# A nanobody against a PqqD family protein

A tyrosine, set on a helix near two valines, marks one end of the site we are looking at. It belongs to our target, a PqqD family protein from Bacillota, and our binder is a nanobody. Every structure and outcome here comes from a structure prediction model, so real binding may differ.

Here is the target: MIKKKGTFVLRQLMEDFILIPCGKTAETVNQVLTLSETAAFIYERAESAKTAEQLVRLVSREYQVDEEDVREDVEEILETLKTAGILEETEEKA

And here is the starting nanobody: QVQLVESGGGLVQPGRSLRLSCAASGYIFALNDMAWYRQAPGKQRELVASIGVLGRTDYADSVKGRFTISRDNGKNTVYLQMNSLKPEDTAVYYCNVGSGNYWGQGTQVTVSS

Numbering runs sequentially along each chain, with no antibody scheme. At the outset, the binder's CDR1 lies across target strand and helix residues, CDR2 meets the helices around that tyrosine, Y63, and CDR3 reaches the target's D16. Each round makes a mutation in the working design, the best so far, and compares the two.

## Round 1: G55S

We begin in CDR2, where the binder's G55 only grazes the target's D73, and replace it with serine. The variant is predicted to bind better and becomes the working design. S55 makes a hydrogen bond to D73. A hydroxyl is a natural donor for a carboxylate, and this bond is the likely source of the gain.

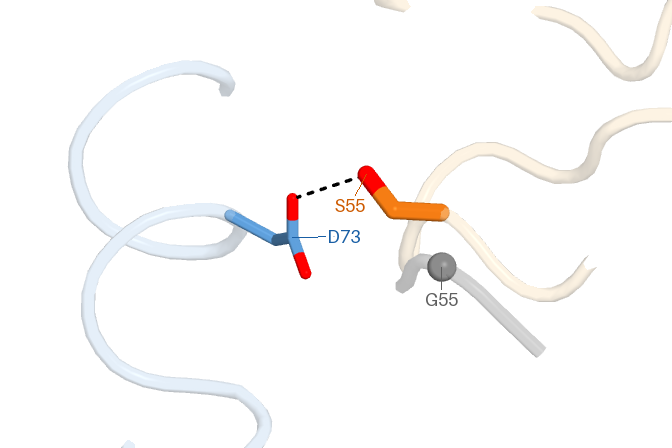
G55S beside the target's D73, with the old side chain in gray, the new one in orange and target residues in blue. Dashes in these pictures mark polar contacts in a single prediction; the text goes by what most predictions agree on, which may be fewer bonds.

## Round 2: I28Y

In CDR1, I28 rests against the target's T80. With tyrosine here, predicted affinity is about the same, and we keep isoleucine. The ring spreads over the target's L33, T80 and A84, and the binder's N32 picks up target L35. The contacts do not explain why that wider coverage brings no gain.

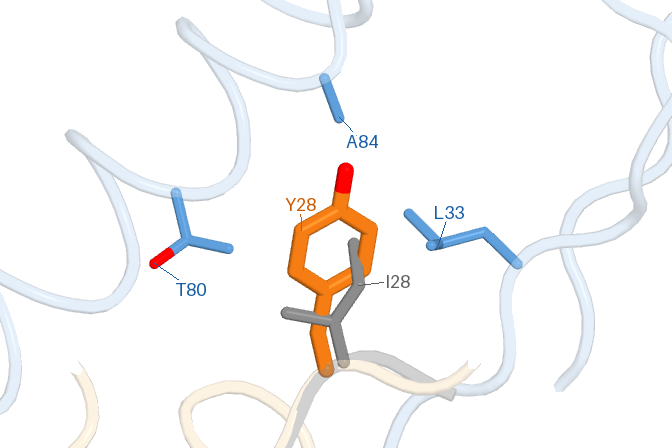
I28Y with the target's L33, T80 and A84.

## Round 3: D33H

Next, histidine replaces the binder's D33, a CDR1 residue that just brushes the target's S36. The variant underperforms in silico and is dropped. The model cannot place it reliably, so we have no new contacts to read. Perhaps the aspartate helps shape the loop, or the ring needs more room.

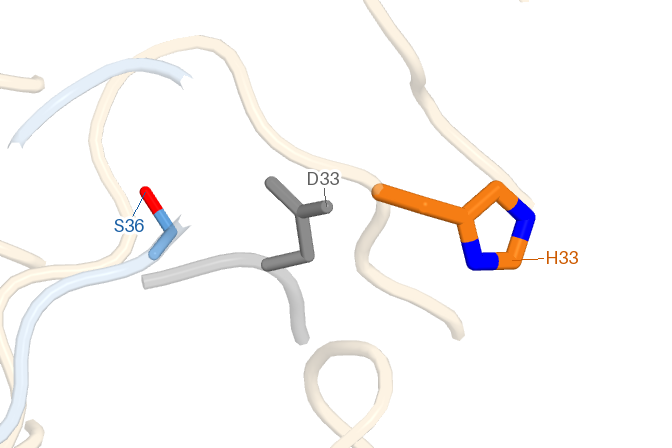
D33H near the target's S36.

## Round 4: L31P

Now we put proline at CDR1 position 31. The leucine there nestles among the target's L33, L35, I77, T80 and L81, while its backbone hydrogen-bonds to target S36. This mutation is predicted to destabilize the complex severely, so leucine stays. No trustworthy pose emerges. Proline lacks a backbone NH, restricts the loop and cannot reach as far as leucine, so both the bonding and the packing may suffer.

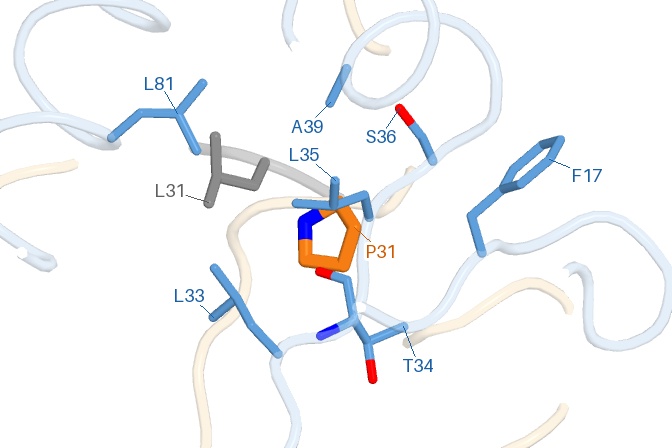
L31P laid onto the earlier design's pose, among target residues including L33, L35, S36 and L81.

## Round 5: L31F

What about phenylalanine in place of the same leucine, with its hydrophobic pocket and backbone bonds to the target's S36? Predicted affinity is far lower, and we discard it. Again the model finds no dependable arrangement. Phenylalanine keeps both the NH and the greasy character, so taken with proline, it suggests a pocket that is particular about shape.

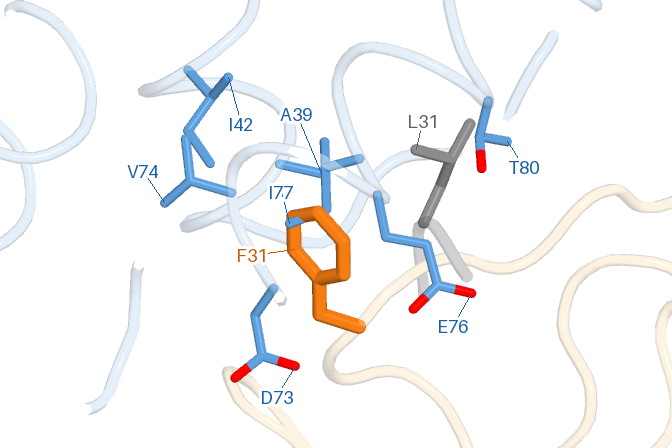
L31F laid onto the earlier design's pose, among target residues including A39, I77 and T80.

## Round 6: S55N

Back in CDR2, S55, which hydrogen-bonds to the target's D73, becomes asparagine. The result is predicted to bind worse, and serine remains. N55 makes only glancing contact with D73, and the binder's L31 loses touch with target I77. An amide can donate a hydrogen bond, but here its geometry seems unsuited.

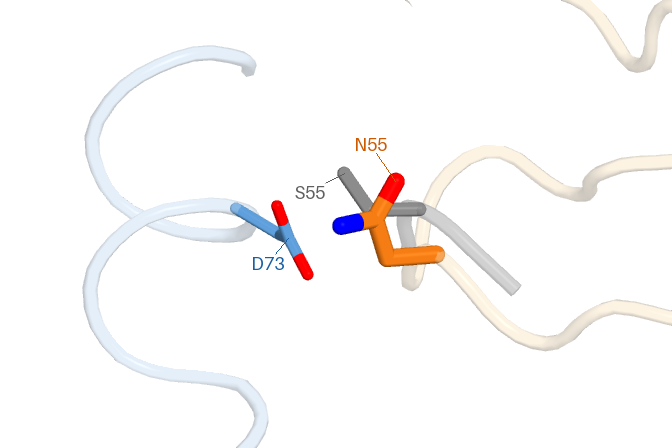
S55N next to the target's D73.

## Round 7: G98W

In CDR3, G98 skims the target's D16, and we exchange it for tryptophan. The variant performs about equally in silico and is not adopted. W98 merely grazes the target's E15. The large ring apparently finds no surface to bury itself against.

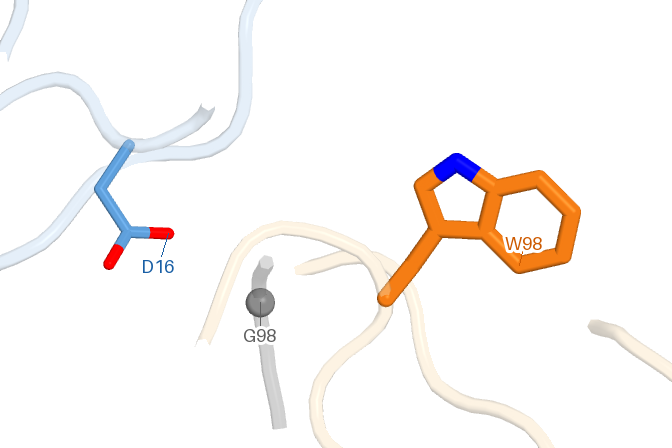
G98W with the target's D16.

## Round 8: G98P

The same glycine, at the fringe of the target's D16, now becomes proline. Predicted affinity is essentially unchanged, so glycine stays. P98 touches D16 just as lightly. Over in CDR1, N32 gains contact with target L35 and a hydrogen bond to the backbone of S36, while L31 loses target L33. Those shifts may cancel out.

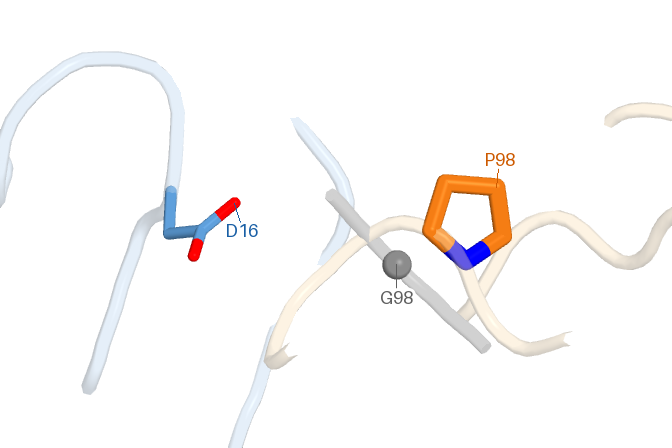
G98P with the target's D16.

## Round 9: V53Q

V53, in CDR2, sits against the target's T38 and I77. Glutamine in its place is predicted to destabilize the complex, and we keep valine. Q53 hydrogen-bonds to target S36 and leans on D73, and the backbone of the binder's L54 also bonds to D73. But the packing with T38 and I77 is gone, and the new polar contacts probably cannot repay that loss.

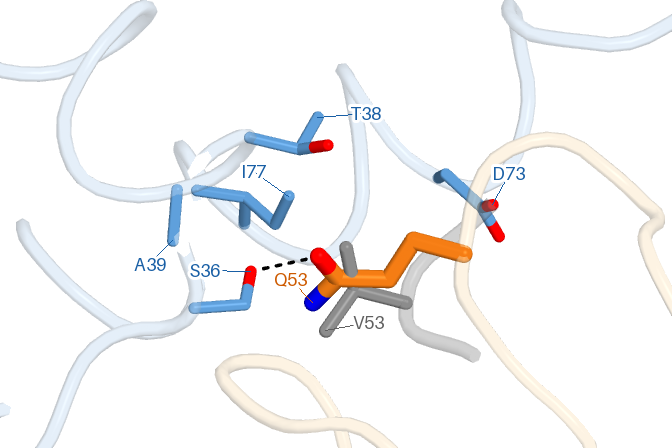
V53Q among the target's S36, T38, A39, D73 and I77.

## Round 10: S55H

Here histidine replaces S55, the binder's hydrogen-bond partner for target D73. The two designs are predicted to bind about equally well, and serine is retained. H55 also bonds to D73. Elsewhere, the binder's Y27 meets target A84, N32 bonds to the backbone of target S36, and L31 loses target I77.

Notice the pattern: serine and histidine make the D73 bond, while glycine and asparagine miss it and fare worse. That bond seems to be what matters.

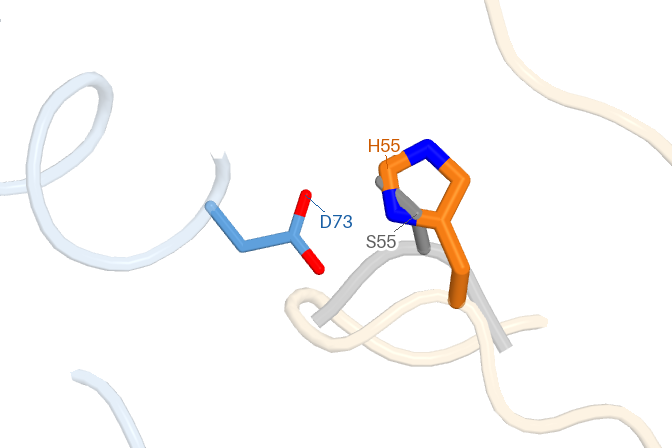
S55H next to the target's D73.

## Round 11: G26I

G26, in CDR1, has no lasting contact with the target. Changing it to isoleucine makes no clear difference in silico, so we leave it. I26 only brushes target T80, while the binder's Y27 gains target L33 and A84, and L31 loses L33. This looks like a reshuffling at the edge of the interface.

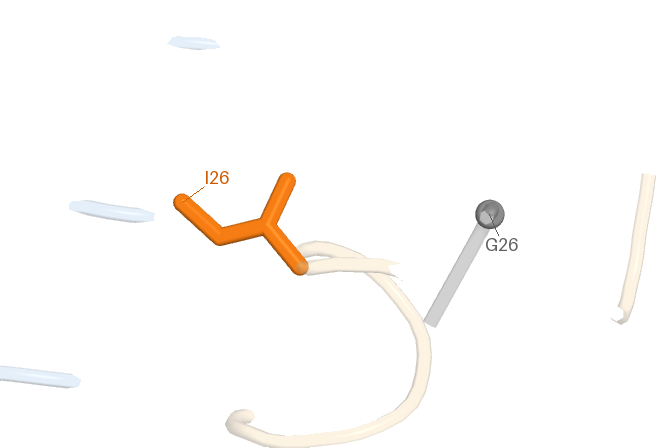
G26I with the old binder laid onto the new pose, and no target residue close enough to be drawn.

## Round 12: N101L

In CDR3, N101 likewise makes no steady contact, and it becomes leucine. This variant outperforms the working design in silico and takes its place. L101 lightly touches the target's L13, D16 and T34. Leucine may cover this strand surface more comfortably than a polar amide, though such faint contacts do not fully explain the gain.

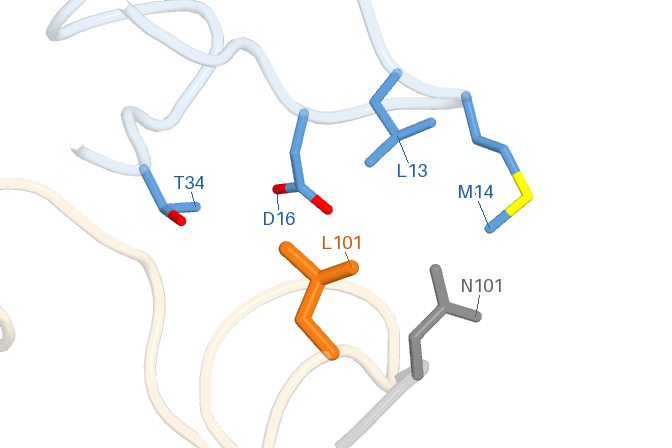
N101L near the target's L13, M14, D16 and T34.

## Round 13: Y102T

Its CDR3 neighbour Y102 just reaches the target's T34. With threonine instead, predicted affinity holds about level, and we keep tyrosine. T102 makes no persistent contact, which suggests the ring contributes little to the interface.

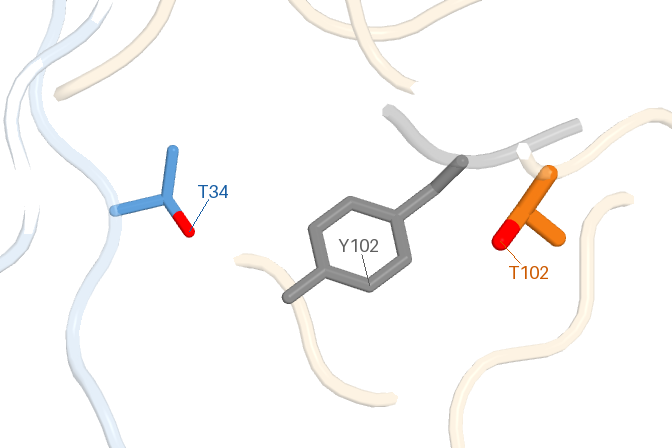
Y102T near the target's T34.

## Round 14: I28Y

We return to tyrosine at CDR1 position 28, now in a design carrying L101, where I28 has no steady hold on the target. The variant is predicted to bind far better and becomes the working design. Y28 lies across the target's L33, T80 and A84, and the binder's N32 adds a hydrogen bond to target T34.

The ring covers the same residues as in round 2, and the backgrounds differ only by N101L. Perhaps tyrosine now fills a spot that isoleucine has vacated, or the two mutations together settle the binder around T34. Either way, a mutation's predicted value depends on its context.

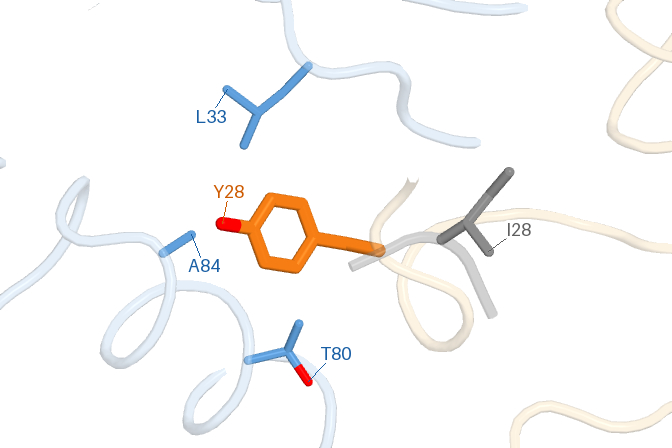
I28Y with the target's L33, T80 and A84.

## Round 15: G98P

Proline at CDR3 position 98 also comes round again, with G98 still only skimming the target's D16. Predicted affinity is lower, and glycine stays. P98 has the same faint contact, but the binder's A30 leaves target E76, N32 loses its added bond to T34, and S99 loses one to E15. A stiffer loop, tolerated earlier, may be incompatible with this design's arrangement.

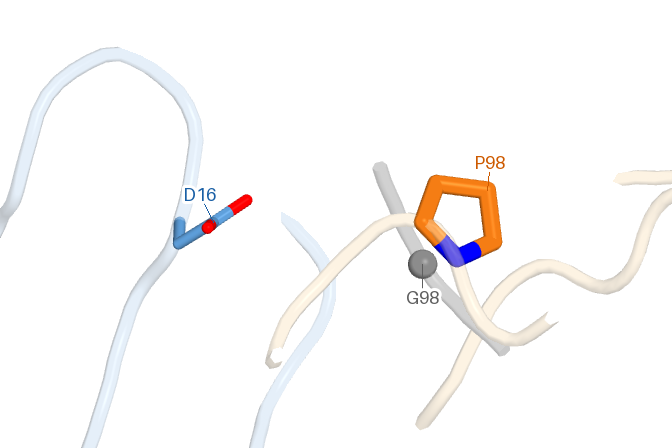
G98P beside the target's D16.

## Round 16: N32G

N32, in CDR1, lies against the target's T34 and hydrogen-bonds to it, backbone included. Cutting it back to glycine is predicted to destabilize the complex greatly, so asparagine remains. G32 only grazes target S36. The binder's L101 loses T34, A30 loses target E76, and S99 trades a bond to target E15 for one to D16. The amide probably fastens the binder to the strand and steadies the surrounding contacts.

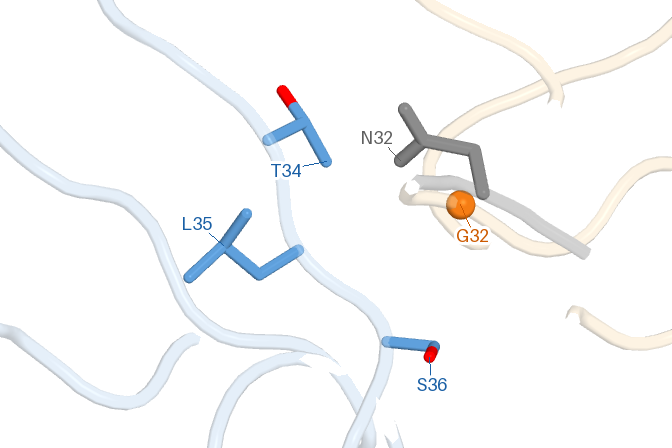
N32G with the target's T34, L35 and S36.

## Round 17: L54Y

In CDR2, L54 tucks in among the target's T38, V59, Y63 and V70. We substitute tyrosine. The variant underperforms badly in silico and is set aside. The model offers no reliable pose, but a plausible reading is that a long ring with a polar tip cannot fit this largely hydrophobic hollow.

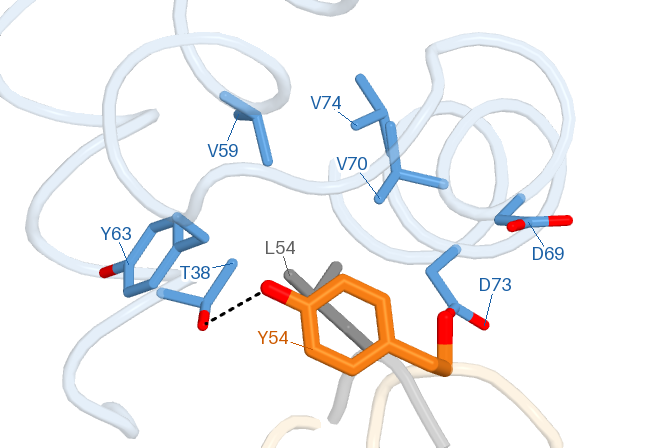
L54Y among target residues including T38, V59, Y63 and V70.

## Round 18: Y28Q

Now glutamine replaces the binder's Y28, which spans the target's L33, T80 and A84. It is predicted to bind worse, and tyrosine stays. Q28 keeps only T80, while the binder's A30 loses target E76 and L31 loses target L35. A flexible polar chain seems a poor substitute for a broad ring on this patch.

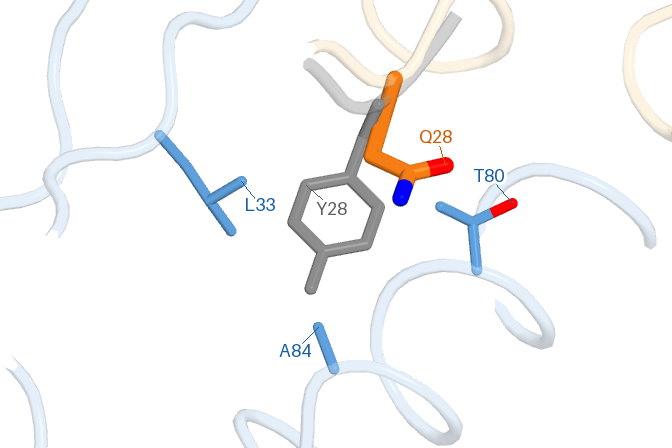
Y28Q with the target's L33, T80 and A84.

## G55S, N101L and I28Y together

The best design overall carries these three mutations. It is predicted to bind far better than the starting nanobody, and the model is confident in its interface.

Its sequence is: QVQLVESGGGLVQPGRSLRLSCAASGYYFALNDMAWYRQAPGKQRELVASIGVLSRTDYADSVKGRFTISRDNGKNTVYLQMNSLKPEDTAVYYCNVGSGLYWGQGTQVTVSS

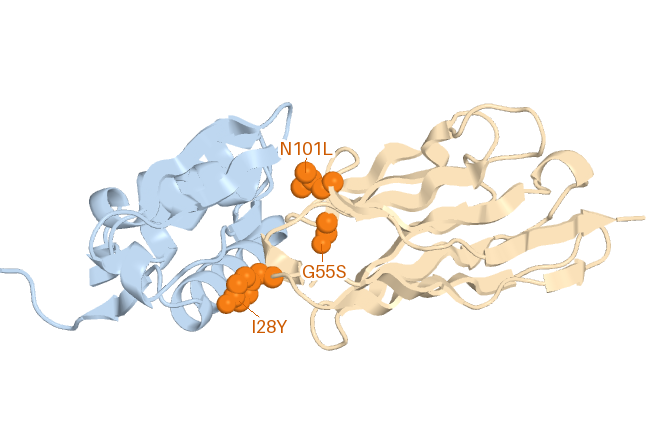
The final complex, with the target in pale blue, the binder in pale orange and the side chains that differ from the start as orange spheres.

## What this target wants

The predictions favor two snugly fitted leucines. The binder's L31 sits among target L35, A39, I77, T80 and L81 and pairs its backbone with S36, while L54 occupies the hollow beside target Y63. Between them, a compact hydrophobic residue like V53 suits target T38 and I77. At the edge, with L101 present, they favor a tyrosine at 28 over target L33, T80 and A84.

They also favor well-placed polar groups: asparagine at 32 for the target's T34, and serine or histidine at 55 for its D73. In CDR3, leucine is preferred to asparagine at 101, against target D16 and T34, and S99 bonds to target E15 and D16. Extra bulk at 26 or 98 earns nothing, and the ring at 102 appears dispensable.

What the predictions warn against is an aromatic ring in either leucine pocket, proline at 31 or, in the final context, at 98, glycine at 32, histidine at 33, asparagine at 55, and glutamine in place of the packing residues at 28 and 53.